# Edits to an antibody Fv against a Chelonobacter oris racemase family protein

The target, an aspartate/glutamate racemase family protein from Chelonobacter oris (possibly a single domain of it): MKTIGVIGGMSPESTALYYSKINRGVNLYLGKNHSADLLLHSVDFETIVELQKNGEWVQAGQLLAQSAVMLEKMGADGLLLAA

The starting antibody Fv: VH: QVQLVQSGAEVKKPGSSVKVSCKASGGSFSSSYIGWVRQAPGQGLEWVGSVNVYLGTANYARKFQGRVTITADKSSNIAYMELTSLRFEDTAVYYCARLRVIYDIATQETINLRIGVWGQGTTVTVSS VL: QSALTQPPSASGSPGQSVTISCTGTYNDVGIFQLVSWYQQHAGKVPKLMIFEVSNRASGVPDRFSGSKSGNTASLTVSGLQAEDEADYYCSSSGSSGSNLVFGGGTKLTVL

The site combines a hydrophobic strand, target Leu79 to Ala82, with a helix carrying target Val58, Gln62, Ala65, Val69 and Glu72. The heavy chain's CDR-H3 loop pairs with the strand through backbone hydrogen bonds, reaches target Tyr18 on another helix, and forms salt bridges to Glu72. The light chain's CDR-L1 and CDR-L2 loops lie along the helix that bears Glu72.

All structures and binding effects here are computed, not measured. Each variant is compared with the parent, the best design at that point. Binder residues are labelled heavy or light, and numbering is sequential along each chain.

## 1. Heavy p.Tyr103Pro + light p.Asn55Thr

Heavy Tyr103 in CDR-H3 rests on target Leu80, and its backbone hydrogen-bonds to those of target Leu79 and Leu81. Light Asn55 in CDR-L2 only grazes target Lys73.

Predicted affinity is much lower, and no reliable binding pose emerges. Proline lacks an amide hydrogen and probably disrupts the strand pairing, although its effect cannot be separated from that of the light edit.

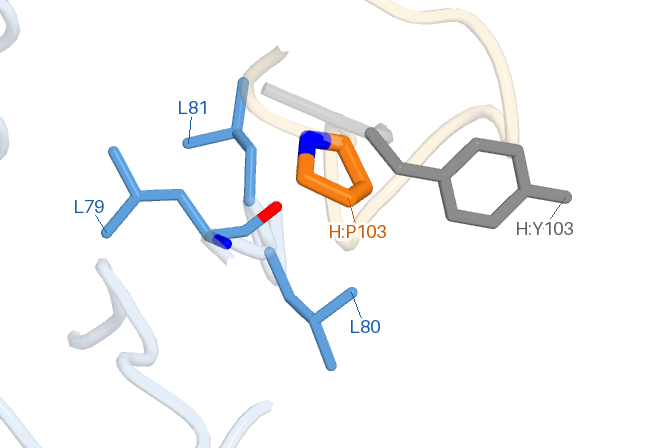
Heavy p.Tyr103Pro overlaid on the parent's pose, with the old side chain gray, the new one orange, and target Leu79, Leu80 and Leu81 blue. Each close-up shows one of several predicted models, with close polar atoms joined by dashes; the text follows the consensus of the predictions, so the two can differ.

## 2. Heavy p.Leu113Arg

Heavy Leu113 in CDR-H3 makes marginal contact with target Glu72 and Leu79. With arginine here, predicted affinity is far lower.

The new side chain forms a salt bridge to target Glu72, but the pose shifts. Heavy Arg100 loses its own bridge to that residue, while light Tyr26 and Leu34 leave target Val58 and Ala65. The added arginine may compete for an acid that already has partners.

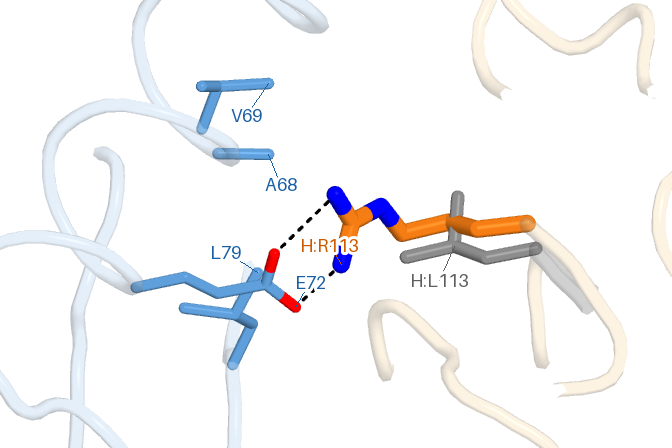
Heavy p.Leu113Arg beside target Ala68, Val69, Glu72 and Leu79.

## 3. Heavy p.Arg100Asn + heavy p.Asp104Trp

In CDR-H3, heavy Arg100 pairs with target Glu72 and hydrogen-bonds to the backbone of target Asp77. Heavy Asp104 lies against target Leu81.

The variant has much lower predicted affinity and cannot be placed with confidence. Asparagine cannot form the salt bridge, and tryptophan may crowd the strand. Either or both could be responsible.

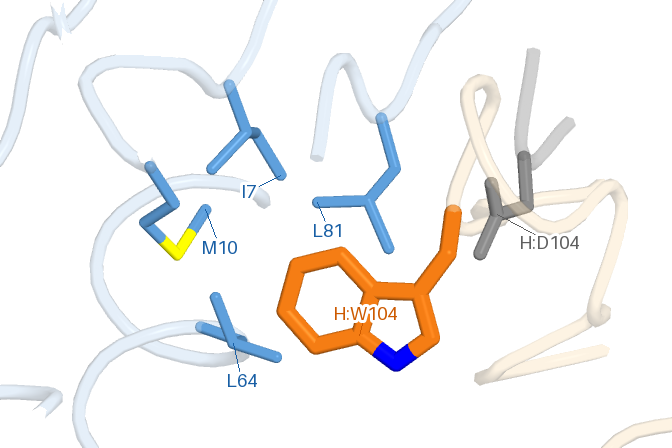
Heavy p.Asp104Trp overlaid on the parent's pose, near target Ile7, Met10, Leu64 and Leu81.

## 4. Heavy p.Arg100Gly + heavy p.Ile105Glu

Heavy Arg100 engages target Glu72 and Asp77. Further along CDR-H3, heavy Ile105 sits among target Tyr18, Leu80, Leu81 and Ala82, with a backbone hydrogen bond to Leu81.

Predicted affinity is sharply lower, with no dependable pose. The pair removes a salt bridge and puts a carboxylate on a largely nonpolar patch, and both changes are plausibly costly.

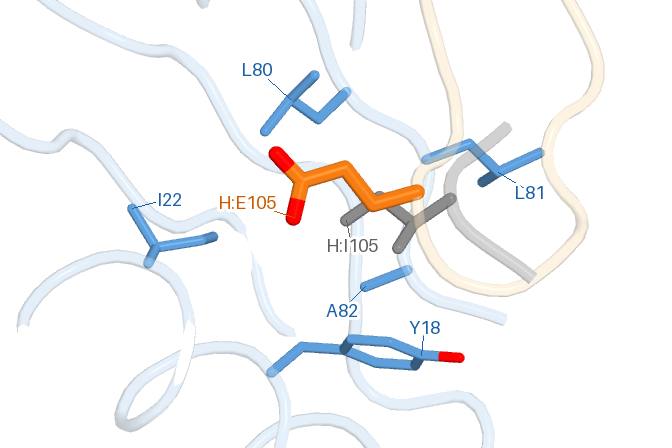
Heavy p.Ile105Glu overlaid on the parent's pose, among target Tyr18, Ile22 and Leu80 to Ala82.

## 5. Heavy p.Ile102Leu

Heavy Ile102 in CDR-H3 packs against target Leu79 and Leu81. Exchanging it for its isomer gives lower predicted affinity.

Leucine keeps those contacts and adds target Ile7 and Leu80, so the contacts do not explain the loss. One possibility is that β-branched isoleucine better supports an extended backbone at this position.

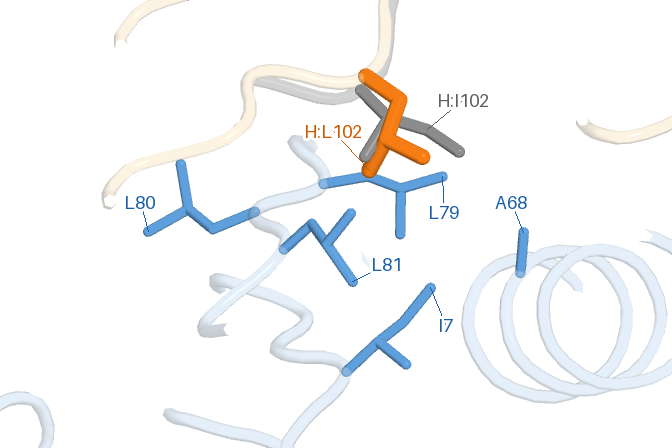
Heavy p.Ile102Leu with target Ile7, Ala68 and Leu79 to Leu81.

## 6. Heavy p.Ile105Leu

The same exchange is made at heavy Ile105, which touches target Tyr18, Leu80, Leu81 and Ala82. Predicted affinity is higher, and this variant replaces the starting design as the parent.

Leucine retains the same neighbours and the backbone hydrogen bond to target Leu81. Its different branching may simply fit the patch better. Together with variant 5, this suggests that the preferred isomer depends on the position.

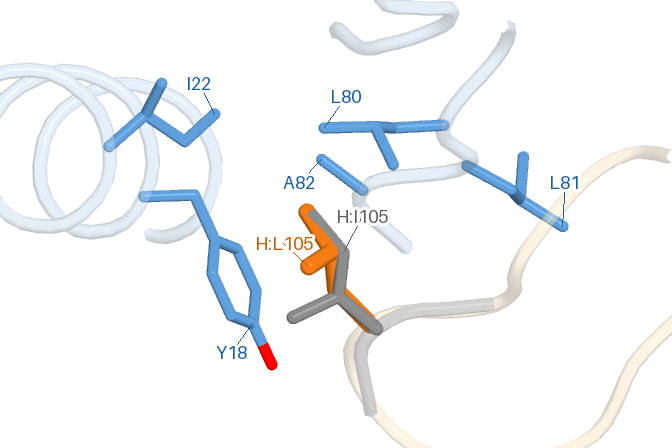
Heavy p.Ile105Leu among target Tyr18, Ile22 and Leu80 to Ala82.

## 7. Heavy p.Arg98Tyr + heavy p.Tyr103Phe

Heavy Arg98, at the base of CDR-H3, has no consistent target contact. Heavy Tyr103 pairs with the target strand and leans on its Leu80. Together the edits yield higher predicted affinity, and both are carried forward.

Heavy Phe103 preserves the backbone bonds and packing, while heavy Tyr98 makes no steady contact. Heavy Asp104 loses its contact with target Leu81. These contacts do not account for the gain. Removing the hydroxyl may suit the nonpolar strand, or the new base residue may steady the loop, but neither edit is tested alone.

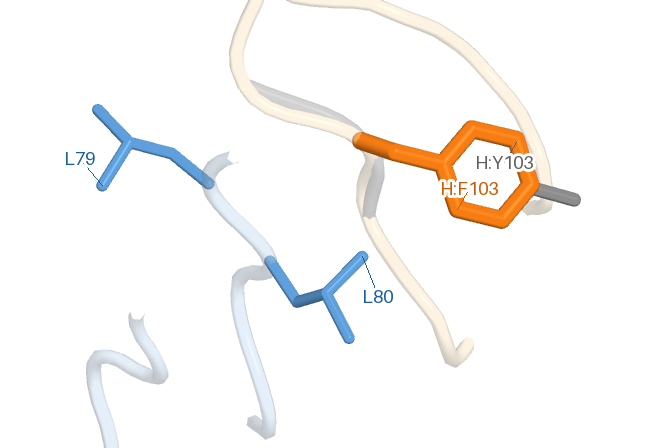
Heavy p.Tyr103Phe next to target Leu79 and Leu80.

## 8. Heavy p.Ile102Tyr

An aromatic ring replaces heavy Ile102, which lies on target Leu79 and Leu81. Predicted affinity is far lower than the parent's, and the binding mode becomes uncertain. Tyrosine is probably too bulky or too polar for a position where even leucine is disfavoured.

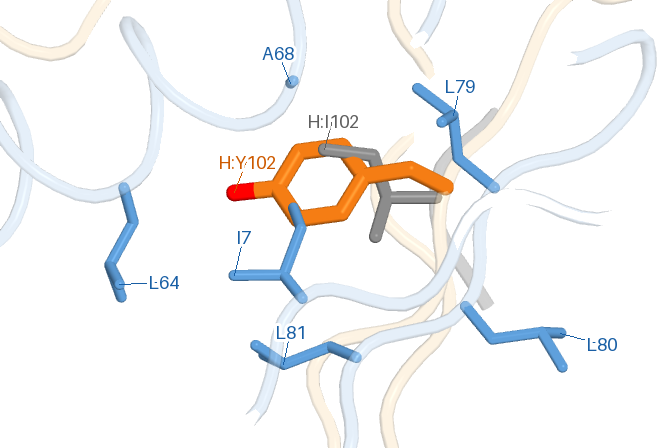
Heavy p.Ile102Tyr overlaid on the parent's pose, with target Ile7, Leu64, Ala68 and Leu79 to Leu81.

## 9. Heavy p.Ser31Asn

Heavy Ser31 in CDR-H1 makes no lasting contact with the target. Predicted affinity is essentially unchanged, and the edit is not kept. Asparagine just brushes target Met1, apparently too peripheral a contact to matter.

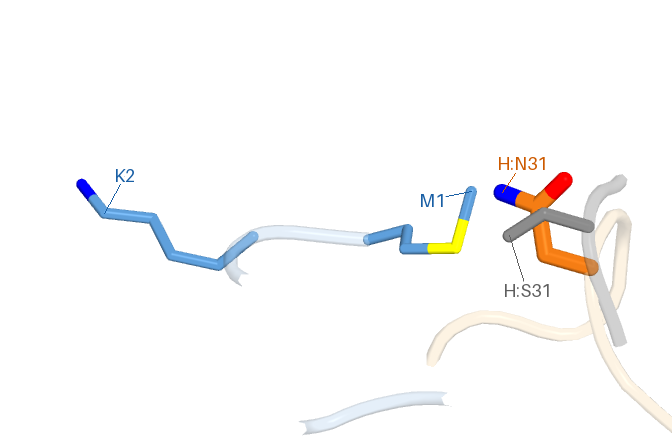
Heavy p.Ser31Asn near target Met1 and Lys2.

## 10. Heavy p.Phe103Tyr + light p.Ala57Pro

Heavy Phe103, which pairs with the strand and packs against target Leu80, reverts to tyrosine. Light Ala57 in CDR-L2 has no stable target contact. The result is a much lower predicted affinity.

The pose shifts, and neither new residue holds a target contact. Heavy Leu105 loses its packing with target Leu81, and light Ile31 and Leu34 lose the contacts they make in the parent with target Gly61 and Val69. Heavy Tyr103 pairs with the strand in the starting design, so the cause may be the proline, or a poor match between heavy Tyr103 and the inherited heavy Tyr98.

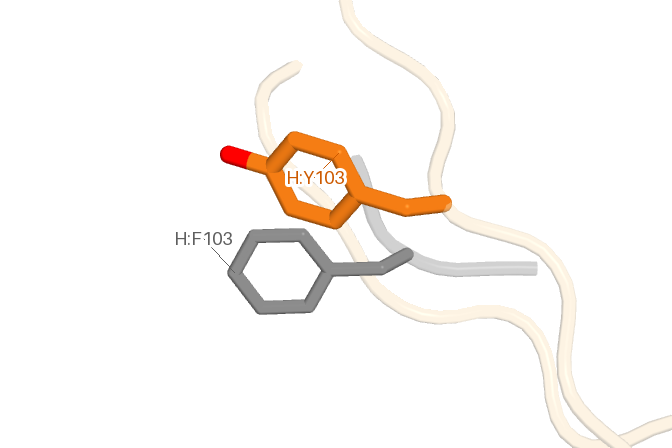
Heavy p.Phe103Tyr with the parent overlaid on the variant's pose, and no target residue close enough to draw.

## 11. Heavy p.Phe103Tyr + heavy p.Gly116Tyr

The reversion of heavy Phe103, on target Leu79 to Leu81, now accompanies an edit to heavy Gly116, a CDR-H3 residue without regular target contact.

Predicted affinity is again far lower, and no convincing pose is found. A large ring in place of glycine may distort the loop base. However, this variant and variant 10 both combine heavy Tyr98 with Tyr103, so that pairing could also be responsible.

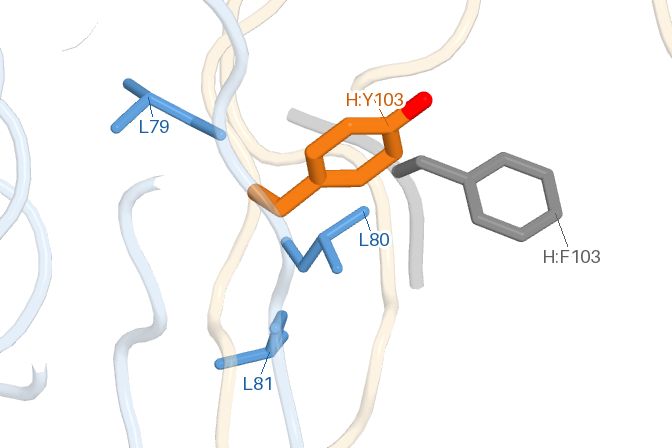
Heavy p.Phe103Tyr overlaid on the parent's pose, beside target Leu79, Leu80 and Leu81.

## 12. Light p.Tyr26Trp

Light Tyr26 in CDR-L1 rests against target Val58. Tryptophan leaves predicted affinity about the same, and the parent is retained. The larger ring only skims target Val58, which suggests that close packing at this edge of the site contributes little.

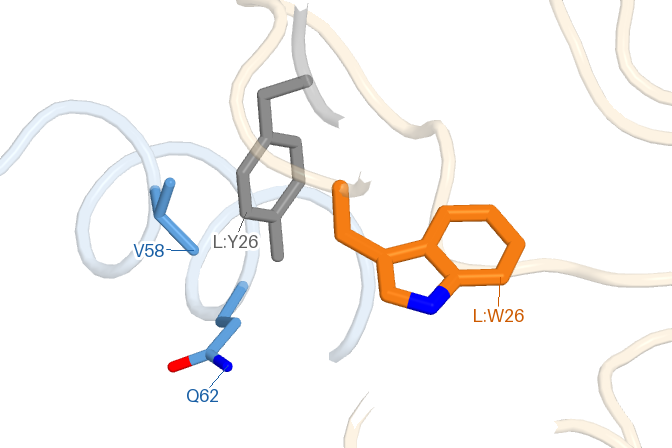
Light p.Tyr26Trp with target Val58 and Gln62.

## 13. Heavy p.Asn52Val + light p.Ile31Leu

Heavy Asn52 in CDR-H2 has no persistent target contact, while light Ile31 in CDR-L1 lies over target Gly61. Predicted affinity is higher for the pair, which becomes the new parent.

Light Leu31 keeps target Gly61 and also reaches Leu64, although light Leu34 gives up target Val69. Glycine leaves an open spot on a helix surface, and leucine may cover it more fully. Heavy Val52 makes no steady contact, but an indirect contribution cannot be excluded.

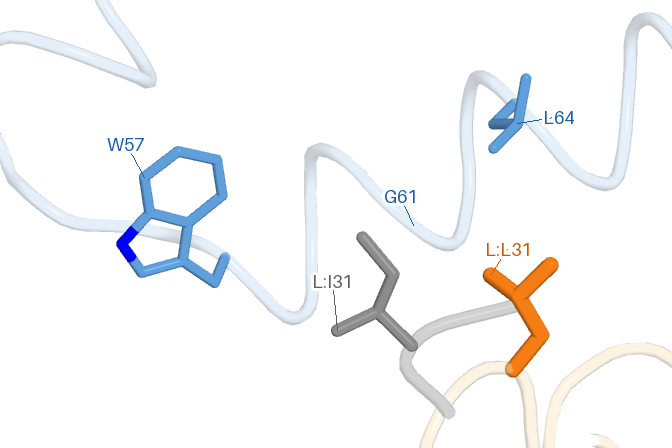
Light p.Ile31Leu against target Trp57, Gly61 and Leu64.

## 14. Heavy p.Leu105Arg + light p.Leu31Ser

Heavy Leu105 occupies the patch formed by target Tyr18 and Leu80 to Ala82, and light Leu31 covers target Gly61 and Leu64.

This variant shows much lower predicted affinity and no well-defined pose. A long charged side chain and a small polar one probably undermine hydrophobic packing on the strand and the helix respectively, though their shares of the loss are unknown.

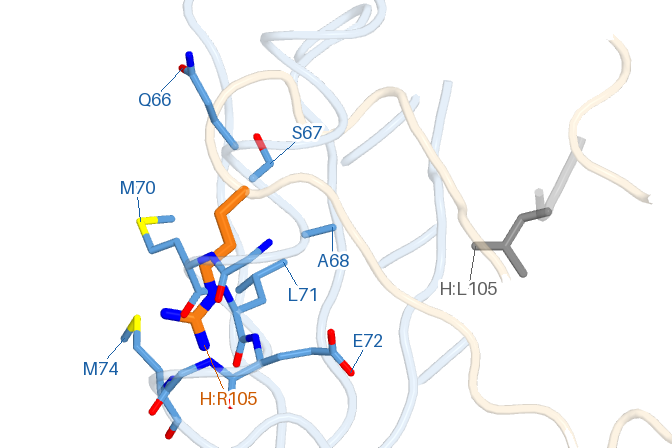
Heavy p.Leu105Arg overlaid on the parent's pose, with target Gln66 through Met74 drawn.

## 15. Light p.Tyr26Phe + light p.Leu34Thr

In CDR-L1, light Tyr26 touches target Val58 and light Leu34 touches target Ala65. Predicted affinity is far lower, and the Fv has no reliable placement.

Since light position 26 tolerates tryptophan, the likelier cause is threonine, which is shorter and more polar than the leucine it replaces. The phenylalanine is not tested alone and may contribute.

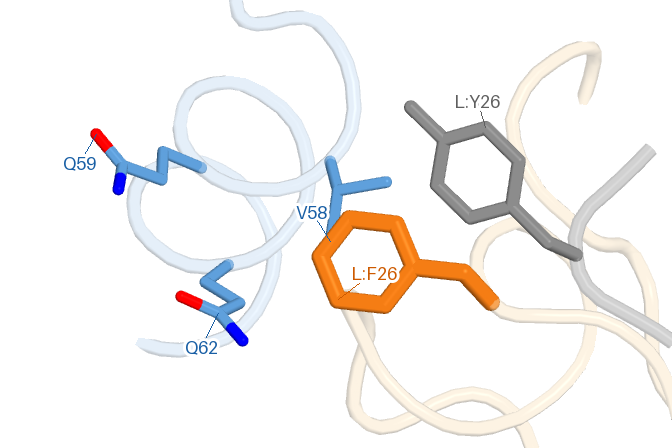
Light p.Tyr26Phe overlaid on the parent's pose, near target Val58, Gln59 and Gln62.

## 16. Heavy p.Ser28Thr + heavy p.Phe103Ser

Heavy Ser28 in CDR-H1 grazes target Lys2. Heavy Phe103 bonds to the strand's backbone and lays its ring on target Leu80. With both edits, predicted affinity is much lower.

Heavy Ser103 keeps the backbone bonds to target Leu79 and Leu81 but loses the packing, and heavy Thr28 has no steady contact. Although the edits are not separated, the result suggests that backbone pairing needs the support of a side chain covering target Leu80.

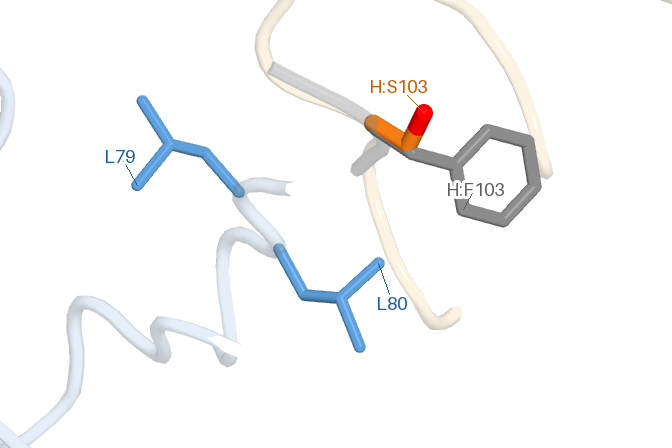
Heavy p.Phe103Ser beside target Leu79 and Leu80.

## 17. Light p.Leu34Lys

Light Leu34 sits on target Ala65 in the helix. Lysine makes predicted affinity far lower and leaves the pose unresolved. Burying a charge against this small nonpolar residue is probably unfavourable, and a need for hydrophobic packing here would also fit variant 15.

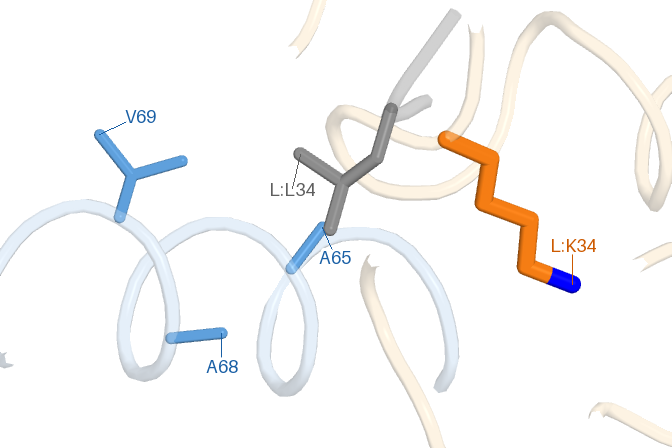
Light p.Leu34Lys overlaid on the parent's pose, with target Ala65, Ala68 and Val69.

## 18. Heavy p.Arg100Asp

Heavy Arg100 forms a salt bridge with target Glu72, and it both packs against target Asp77 and hydrogen-bonds to its backbone. After the charge reversal, predicted affinity is much lower, and no trustworthy pose remains.

Aspartate is shorter and is likely repelled by these acidic residues. This single edit supports the inference that losing heavy Arg100 contributes to the outcomes of variants 3 and 4.

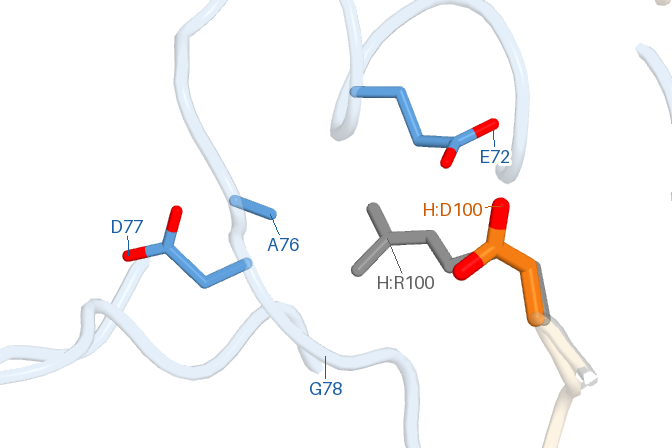
Heavy p.Arg100Asp overlaid on the parent's pose, near target Glu72, Ala76, Asp77 and Gly78.

## Final design

The best design overall is variant 13: VH: QVQLVQSGAEVKKPGSSVKVSCKASGGSFSSSYIGWVRQAPGQGLEWVGSVVVYLGTANYARKFQGRVTITADKSSNIAYMELTSLRFEDTAVYYCAYLRVIFDLATQETINLRIGVWGQGTTVTVSS VL: QSALTQPPSASGSPGQSVTISCTGTYNDVGLFQLVSWYQQHAGKVPKLMIFEVSNRASGVPDRFSGSKSGNTASLTVSGLQAEDEADYYCSSSGSSGSNLVFGGGTKLTVL

It carries heavy p.Asn52Val + p.Arg98Tyr + p.Tyr103Phe + p.Ile105Leu and light p.Ile31Leu. Its predicted affinity is much higher than that of the starting design, and its interface is modelled with confidence. In this model, heavy Asp104 again touches target Leu81, and heavy Ile102 also reaches target Leu64.

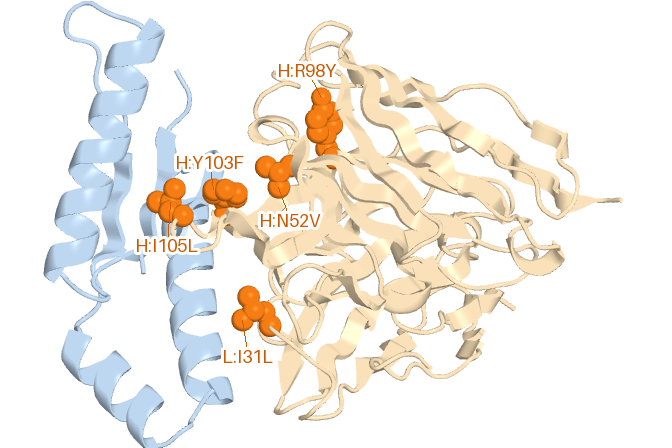
The whole final complex, with the target pale blue, the binder pale orange and the side chains that differ from the start as orange spheres.

## What this target wants from a binder

The predictions favour a CDR-H3 that pairs backbone to backbone with target Leu79 and Leu81 and covers the strand with closely fitting hydrophobic side chains. Among the residues tried, isoleucine does best at heavy 102 and leucine at heavy 105. Heavy 103 appears to need a ring over target Leu80, and the best design uses phenylalanine there alongside heavy Tyr98.

At the acidic edge, the favoured arrangement has heavy Arg100 engaging target Glu72 and Asp77, with heavy Arg114 also bridging to Glu72. Along the helix, it places light Leu31 over target Gly61 and Leu64, and light Leu34 over target Ala65. The gain with light Leu31 is seen only together with heavy Val52. Light 26 and heavy 31 accept tryptophan and asparagine respectively, without predicted benefit.

The predictions disfavour variants that put proline in the paired strand, tyrosine at heavy 102, or charged or small polar residues on the hydrophobic contacts. They also disfavour removing heavy Arg100 or adding a rival arginine at heavy 113. Extra contacts alone do not ensure higher predicted affinity: the favoured variants preserve the backbone pairing and salt bridges while making small changes to the side chains that pack on the target.